The target was adenosylcobinamide kinase from Actinomycetes.

Target sequence: MRTLVLGGIRSGKSRWAEETIADSLTPEQPVRYLASGPATDSDSAASQDWDQRVARHRDRRPGHWSTVETDDITTQLRQVPDTPTLVDDLGTWLTSAMDSHRAWEGGSPPAALQDTIDDMLAAVGEFGSTLVLVSPEVGLTVVPATASGRRFADELGTLNQRMAALCDRVVLVVAGQAVPIKPSRA

Starting minibinder sequence: GRDEDQRLFSKLMREYLLFANDDDDDPEEILEFFNKTKDKIYNGGGSDDAIEFFEELREFIETFIKR

The predicted pose of the binder on its target:
Amino acid sequence: MRTLVLGGIRSGKSRWAEETIADSLTPEQPVRYLASGPATDSDSAASQDWDQRVARHRDRRPGHWSTVETDDITTQLRQVPDTPTLVDDLGTWLTSAMDSHRAWEGGSPPAALQDTIDDMLAAVGEFGSTLVLVSPEVGLTVVPATASGRRFADELGTLNQRMAALCDRVVLVVAGQAVPIKPSRA
Amino acid sequence: GRDEDQRLFSKLMREYLLFANDDDDDPEEILEFFNKTKDKIYNGGGSDDAIEFFEELREFIETFIKR
């Protein structure tokens, strides 16, 4: 079962996603938590602050869960297709994809960015276990009113629509409460 | 230059989205990251777009800090 969890700023979407995947499993089943890695050109001080933040977030999760810090969701989904996985989140994944393809500025976004997005969506469709994906809802997220900010909002909005089409269930989390957008069909 | 702007957009948006995802994240820690990048943006010749991008996110994060 694939679930897309949308929400705005500090909506509780990540906590709701963690509780939902845990409740769908037996207590002993592991979850792979896929989180964004640090920025590649961060200085040493910024990298240490990032490591401490990641450790704090990991320590709040059940001890039998594993955290995989990566910008490469596609490879992780394909290499371990049968373990329940929580992706948190598609927005930070998109920042990495856009950085890798220098897609924040210039003319039309490069075709290589779309190839990267297509490949990640294919890996989601191929995944063989319970999958929960967290993503920011563009209309409930502050995005800078600049050309680069609008491009990010456009790409994220399109990604969310394409991901929703692949998911069995889509919810919007507002104030910690899940509103069904695409209810799971029983 | 332009390559520097790409990395600044990515870093700033990523940190902001991580803050936005988790109610337990301290807005002051995120703001410290933004303040550390300020000189790179202003003294490194950041474009007007990069400056506006930075300031809009920084100002929004500040609304979560009691003054």
């Amino acid at each position: 079962m694939r679930t897309l969890v949308l929400g705005g700023i500090r909506s509780g979407k990540s906590r709701w996603a963690e509780e939902t995947i845990a409740d769908s499993l037996t207590p002993e089943q592991p979850v792979r938590y896929l989180a964004s890695g640090p920025a590649t050109d961060s200085d040493s001080a910024a990298s240490q602050d990032w490591d401490q933040r990641v450790a704090r977030h990991r320590d709040r999760r059940p001890g039998h869960w594993s955290t995989v810090e990566t910008d490469d969701i596609t490879t992780q989904l394909r290499q371990v297709p049968d373990t329940p996985t929580l992706v948190d989140d598609l927005g930070t994944w998109l920042t990495s994809a856009m950085d890798s393809h220098r897609a924040w500025e210039g003319g039309s976004p490069p075709a290589a960015l779309q190839d990267t997005i297509d490949d990640m969506l294919a890996a989601v469709g191929e995944f063989g276990s319970t999958l929960v994906l967290v993503s920011p809802e563009v209309g409930l997220t502050v995005v800078p009113a600049t050309a680069s900010g609008r491009r990010f909002a456009d790409e994220l909005g399109t990604l969310n629509q394409r991901m929703a089409a692949l998911c069995d269930r889509v919810v919007l989390v507002v104030a910690g409460q899940a509103v069904p957008i695409k209810p799971s069909r029983a | 230059g332009r390559d520097e702007d790409q990395r600044l957009f990515s870093k700033l948006m990523r940190e902001y989205l991580l803050f936005a995802n988790d109610d337990d994240d301290d807005p002051e820690e995120i703001l410290e990251f933004f303040n550390k990048t300020k000189d790179k943006i202003y003294n490194g010749g950041g474009s007007d777009d990069a400056i506006e991008f930075f300031e809009e996110l920084r100002e929004f994060i500040e609304t979560f800090i009691k003054r």

Every structure and every effect on binding described here was computed, not measured in an experiment.

## Design 1: Phe19 to Tyr

Phe19, in the binder's first helix, lay against target Arg10 and hydrogen-bonded to it through the backbone. Mutation to Tyr gave a probably worse binder in the prediction, so the starting design remained the parent sequence. Tyr19 left Arg10 for target Arg53, and binder Arg14 lost its links to target Gly37 and Asp71. The added hydroxyl may have favored a ring position that disturbed the helix.

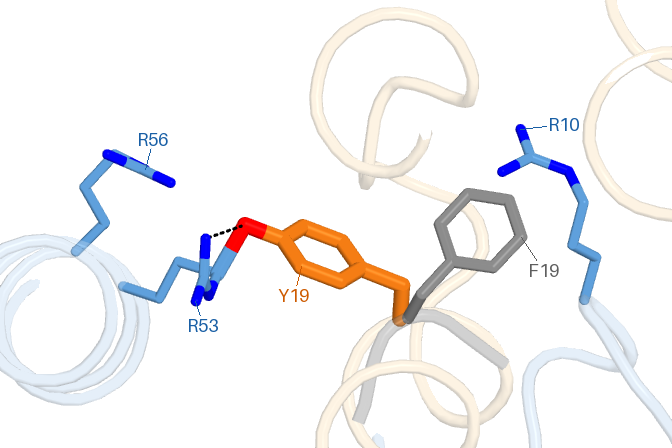
Phe19 to Tyr, with the old side chain in gray, the new one in orange and target Arg10, Arg53 and Arg56 in blue. Each close-up shows one of several predicted models, with close polar atoms joined by dashes; the text follows the consensus of the predictions, so the two can differ.

## Design 2: Leu17 to Trp

Leu17, in the same helix, nestled among target Gly91, Thr92, Pro136 and Phe152. Replacing it with Trp seemed to hurt modelled binding. The indole kept those neighbors and hydrogen-bonded to target Gly91 and Thr95, but binder Gln6, Phe9 and Ser10 lost contacts. Its bulk probably displaced the earlier turns of the helix.

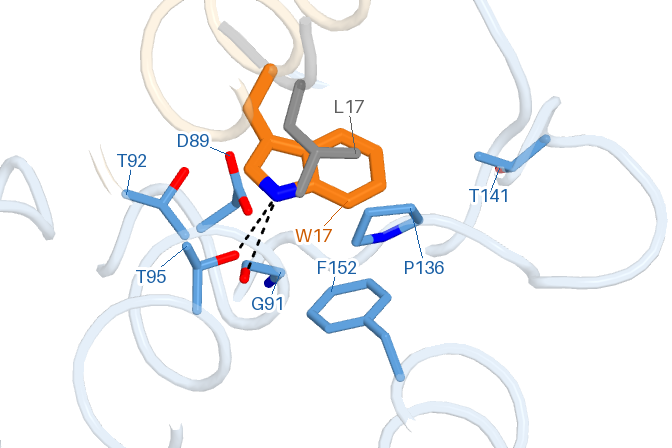
Leu17 to Trp among target Gly91, Thr92, Thr95, Pro136 and Phe152.

## Design 3: Phe60 to Ala

Phe60, in the binder's third helix, touched target Ile9 and Val142. The Ala variant's predicted affinity was similar to that of the parent sequence, and it was not adopted. Ala60 still reached Val142, suggesting that the ring's contact with Ile9 contributed little.

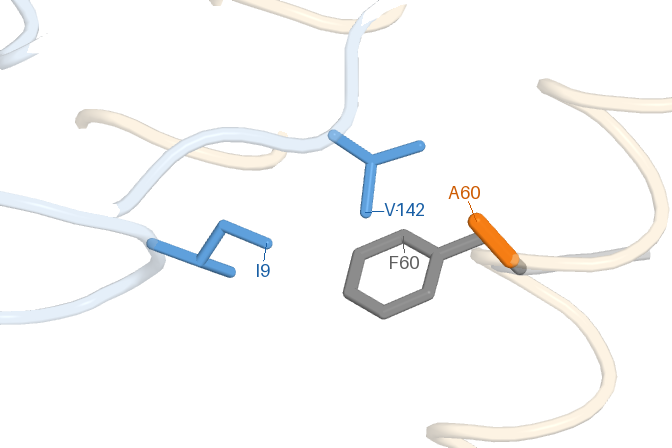
Phe60 to Ala beside target Ile9 and Val142.

## Design 4: Phe53 to His

Phe53, also in the third helix, rested on target Trp104, Pro144, Ser148 and Gly149. With His introduced, computed affinity fell sharply. The binder could not be placed reliably, leaving its contacts unknown. A smaller, polar ring probably suited this largely nonpolar patch poorly.

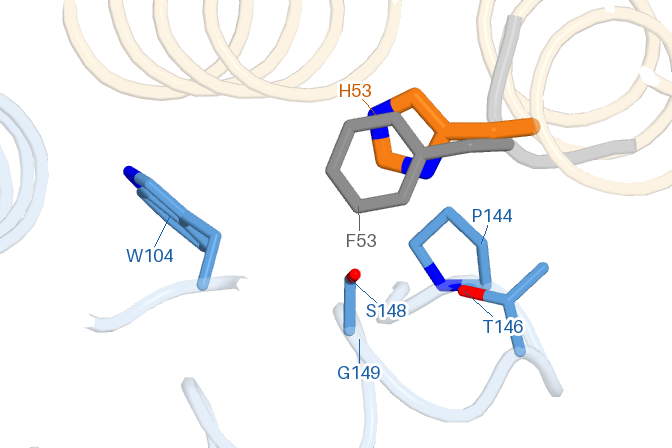
Phe53 to His near target Trp104, Pro144, Ser148 and Gly149.

## Design 5: Phe53 to Tyr

The same binder ring, next to target Trp104 and Pro144, was then changed to Tyr. With the parent sequence as the baseline, this lowered predicted affinity. Again no dependable binding arrangement emerged. Together, the His and Tyr results suggested that the site preferred a ring without polar groups.

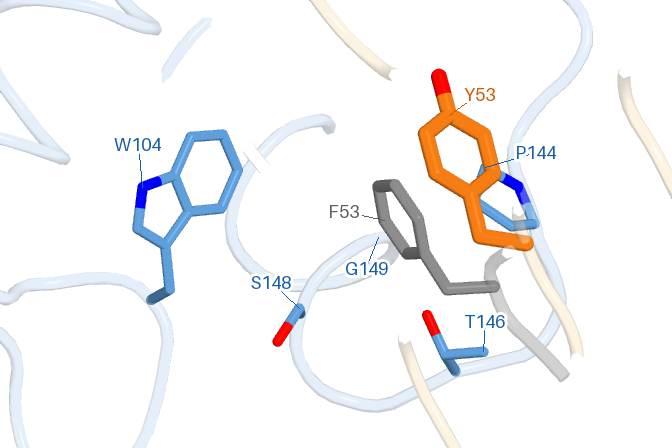
Phe53 to Tyr near target Trp104, Pro144, Ser148 and Gly149.

## Design 6: Lys11 to Arg and Leu57 to Phe

Binder Lys11, in the first helix, formed a salt bridge with target Asp41, while Leu57, in the third, touched target Pro144. Together, the mutations pushed modelled binding downward. Arg11 kept the bridge and reached target Ala39 and Ala46, but Phe57 made no lasting target contact. The larger ring may have fitted poorly, although neither mutation was tested alone.

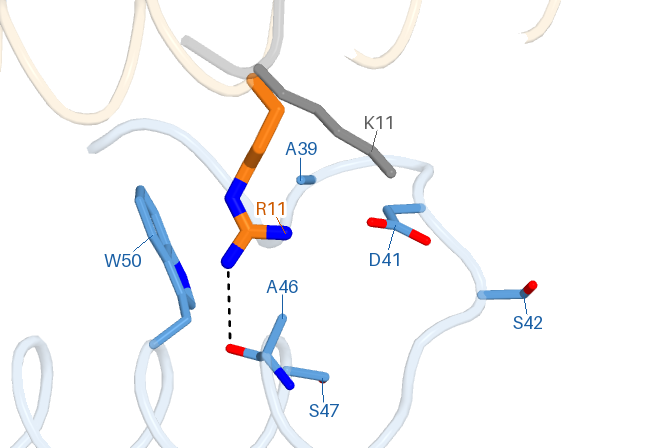
Lys11 to Arg with target Ala39, Asp41 and Ala46.

## Design 7: Phe9 to Tyr

Phe9, in the binder's first helix, lay against target Trp104, Glu105 and Ser148. The Tyr variant was predicted to be a better binder and became the parent sequence. Tyr9 preserved those contacts and added a hydrogen bond to Glu105, while binder Ser10 traded packing against Trp104 for a hydrogen bond. The hydroxyl probably helped because it found a partner without pulling the ring from its neighbors.

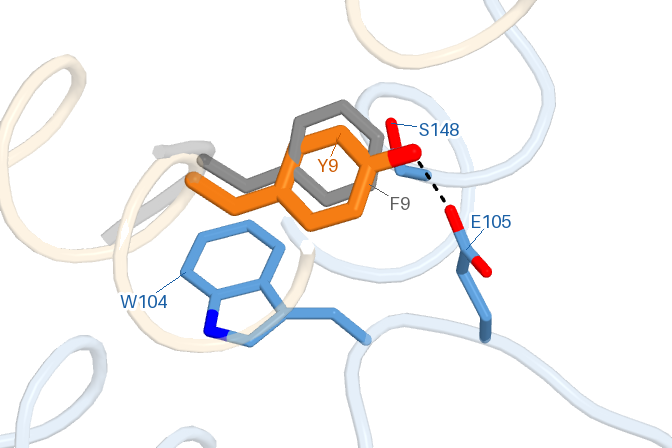
Phe9 to Tyr beside target Trp104, Glu105 and Ser148.

## Design 8: Tyr16 to Asp and Ala20 to Leu

In the first helix, binder Tyr16 touched target Thr141 and Val142 and hydrogen-bonded to the latter's backbone. Binder Ala20 met target Ile9 and shared a backbone hydrogen bond with Arg10. The mutations seemed to hurt predicted binding severely, and no reliable complex was obtained. Putting a charge beside Val142, crowding the close backbone approach, or both could have been responsible.

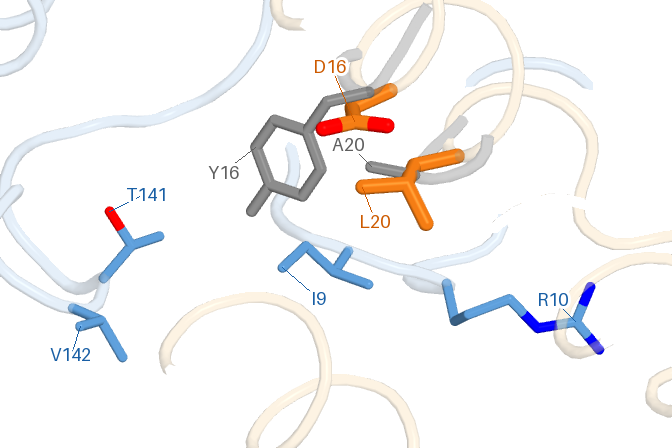
Tyr16 to Asp and Ala20 to Leu with target Ile9, Arg10, Thr141 and Val142.

## Design 9: Ile30 to Gln

Ile30, in the binder's second helix, only grazed target Arg53. The Gln variant had lower computed affinity than the parent sequence. Gln30 gained a hydrogen bond to Arg53, while binder Asp24 lost packing against target Arg60. These small changes did not clearly explain the decline.

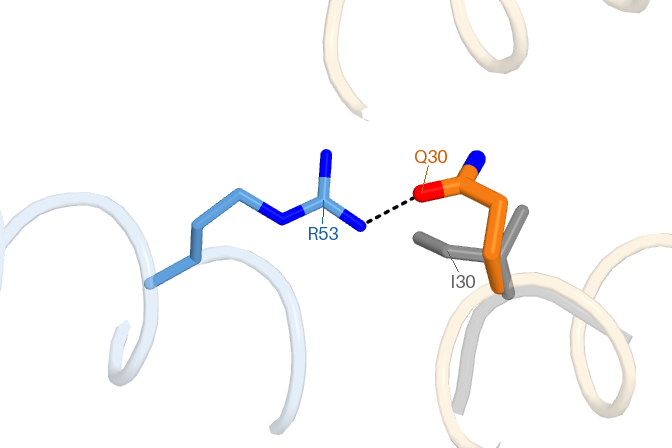
Ile30 to Gln beside target Arg53.

## Design 10: Asp25 to Glu

Asp25, in the loop after the binder's first helix, formed a salt bridge with target Arg53 and hydrogen bonds with Arg10 and His57. With Glu introduced, predicted affinity held steady, and the parent sequence was retained. Glu25 kept all these interactions, so the extra length appeared tolerable despite some contacts lost elsewhere.

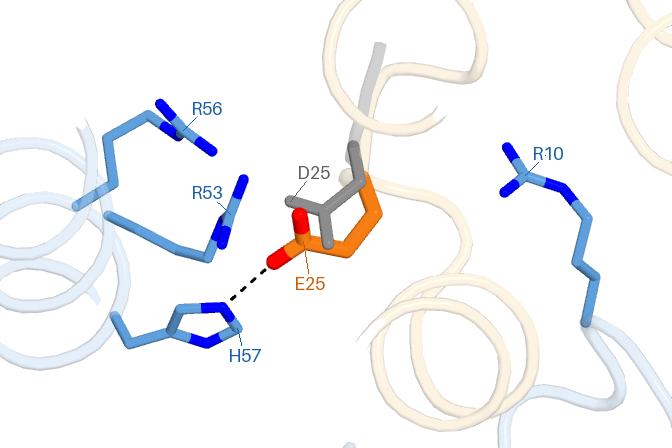
Asp25 to Glu with target Arg10, Arg53 and His57.

## Design 11: Arg7 to Lys and Leu18 to Arg

In the binder's first helix, the Arg7 backbone hydrogen-bonded to target Asp99, and Leu18 leaned on target Trp50 and Thr92. The mutations kept modelled affinity at the level of the parent sequence and were not carried forward. Lys7 preserved the backbone bond. Arg18 stayed against Trp50 and exchanged Thr92 for a hydrogen bond to the backbone of target Ser36, perhaps an even trade.

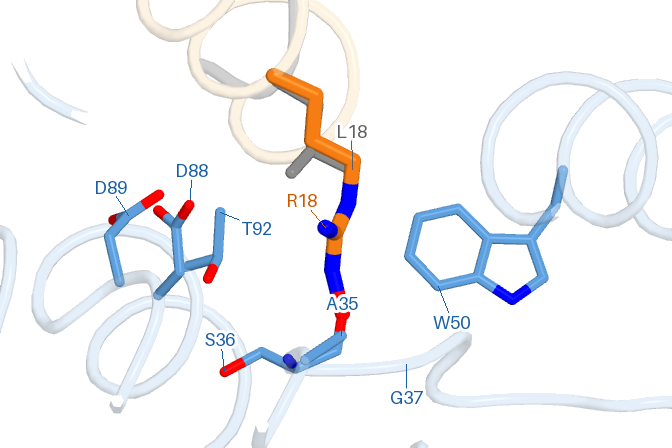
Leu18 to Arg near target Ser36, Trp50 and Thr92.

## Design 12: Asp22 to Pro and Phe64 to His

Binder loop residue Asp22 hydrogen-bonded to target Arg10 and His57 and formed a salt bridge with Arg60. Phe64, in the binder's third helix, also touched Arg10. The pair of mutations pushed predicted binding steeply downward. Pro22 merely rested against Arg10, and His64 scarcely reached it. Proline lacks both a charge and a backbone NH, which plausibly mattered, but its effect could not be separated from that of His64.

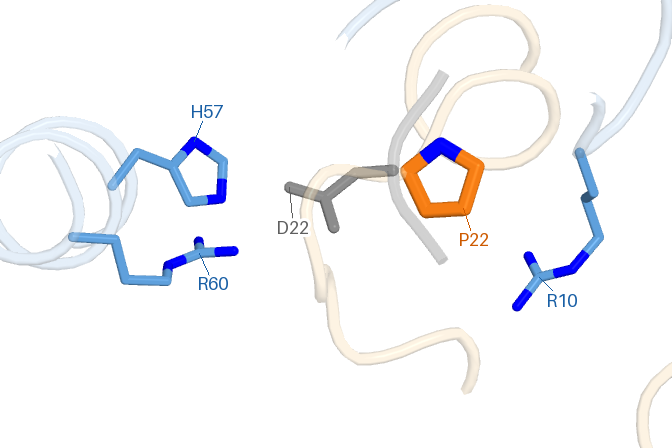
Asp22 to Pro with target Arg10, His57 and Arg60.

## Design 13: Met13 to Glu and Ile30 to Leu

Met13, in the binder's first helix, sat among target Thr95, Trp104 and Phe152, whereas binder Ile30 just brushed target Arg53. The double mutant was predicted to be a far worse binder, and its position on the target was uncertain. Burying a carboxylate among aromatic rings was a likely cause, though Leu30 may have contributed.

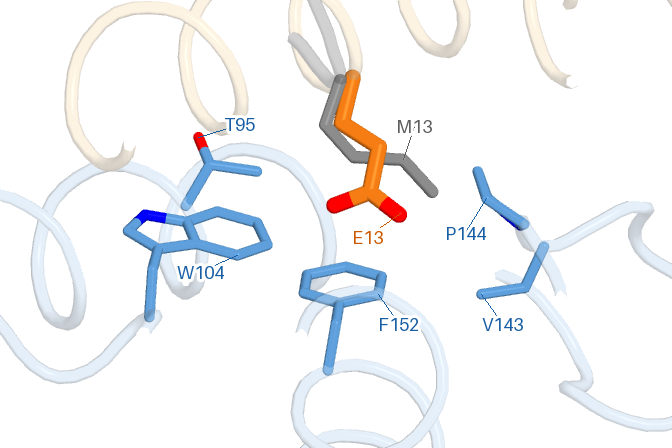
Met13 to Glu, laid onto the earlier design's pose, with target Thr95, Trp104 and Phe152.

## Design 14: Glu15 to Arg and Asp23 to Glu

Glu15, in the binder's first helix, touched target Trp50 and formed a salt bridge with Arg53. In the binder's loop, the Asp23 backbone hydrogen-bonded to target Arg10. The mutations seemed to help computed binding, and both entered the parent sequence.

Binder Arg15 formed a salt bridge with target Asp49, despite lying against the like-charged Arg53. Glu23 kept the backbone bond, lay along Arg10 and added hydrogen bonds to the backbones of target Ser11 and Gly12. Either the new charge pair or the longer reach of Glu could have supplied the gain.

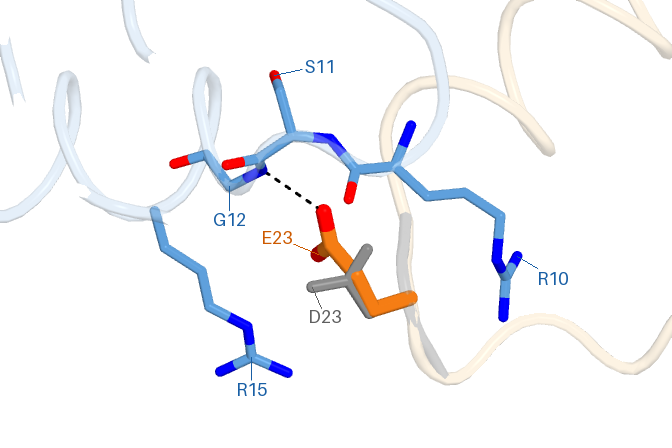
Asp23 to Glu beside target Arg10, Ser11 and Gly12.

## Design 15: Gln6 to His and Lys36 to Arg

Gln6, in the binder's first helix, touched target Arg102 and Trp104 and hydrogen-bonded to the Trp104 backbone. Lys36, in the second helix, met target Ala45. The variant's predicted affinity was similar to that of the parent sequence, which was kept. Both replacements reproduced the old contacts, with His6 also touching target Glu105, which probably explained why so little changed.

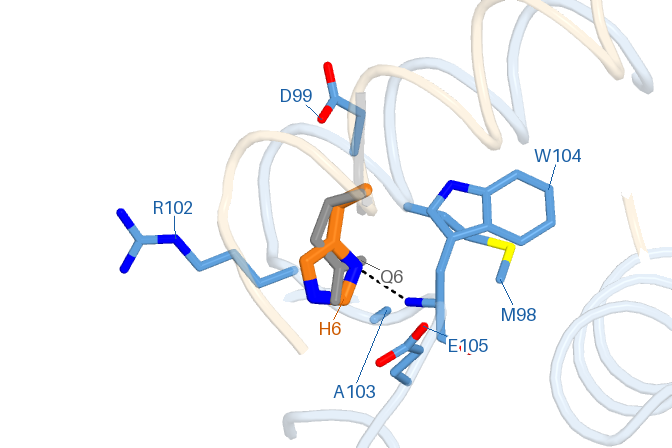
Gln6 to His near target Arg102, Trp104 and Glu105.

## Design 16: Ser10 to Asp and Leu17 to Met

In the first helix, binder Ser10 hydrogen-bonded to target Thr95 and Trp104 and touched Asp99, while binder Leu17 occupied the site around target Pro136 and Phe152. With both mutations introduced, modelled affinity fell sharply, and no trustworthy complex emerged. Asp10 may have been repelled by Asp99, but a poor fit of Met17 could not be excluded.

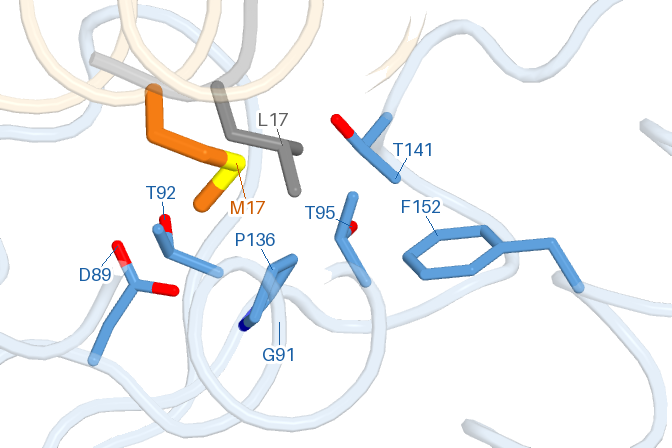
Leu17 to Met among target Gly91, Thr92, Pro136 and Phe152.

## What the predictions favored

The best overall was Design 14, which carried Phe9 to Tyr, Glu15 to Arg and Asp23 to Glu. It was predicted to bind far better than the starting design, with a confidently modelled interface.

Final sequence: GRDEDQRLYSKLMRRYLLFANDEDDDPEEILEFFNKTKDKIYNGGGSDDAIEFFEELREFIETFIKR

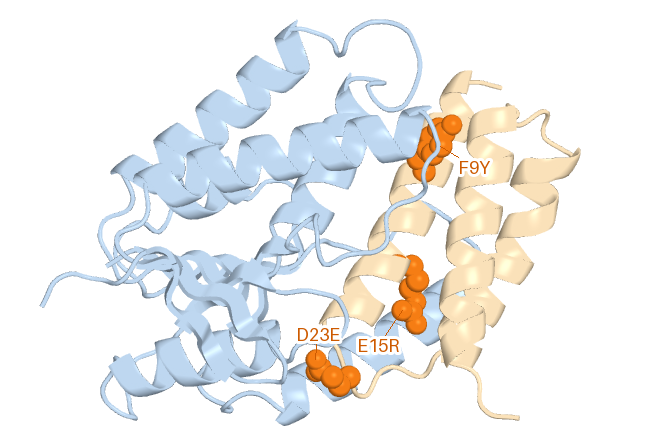
The final complex, with the target in pale blue, the binder in pale orange and side chains that differ from the start as orange spheres.

The predictions favored a nonpolar center on the binder: Phe53 against target Trp104 and Pro144, a moderately sized Leu17 and, less certainly, Met13. Position 9 did better with Tyr, which could hydrogen-bond to target Glu105, whereas position 19 preferred Phe and position 30 preferred Ile to Gln. Paired mutations gave more tentative support to an aromatic Tyr16, small residues at 10 and 20, Arg at 15, and an acidic loop with Asp22 and Glu23 facing the region around target Arg10. Position 60 tolerated Ala, and position 25 accepted either acid.

The changes to avoid were polar rings at 53, Trp at 17 and, judging from the double mutants, acids at 10, 13 or 16 and proline at 22. An extra hydrogen bond was not enough on its own: the favored designs added polar contacts while leaving the central nonpolar packing intact.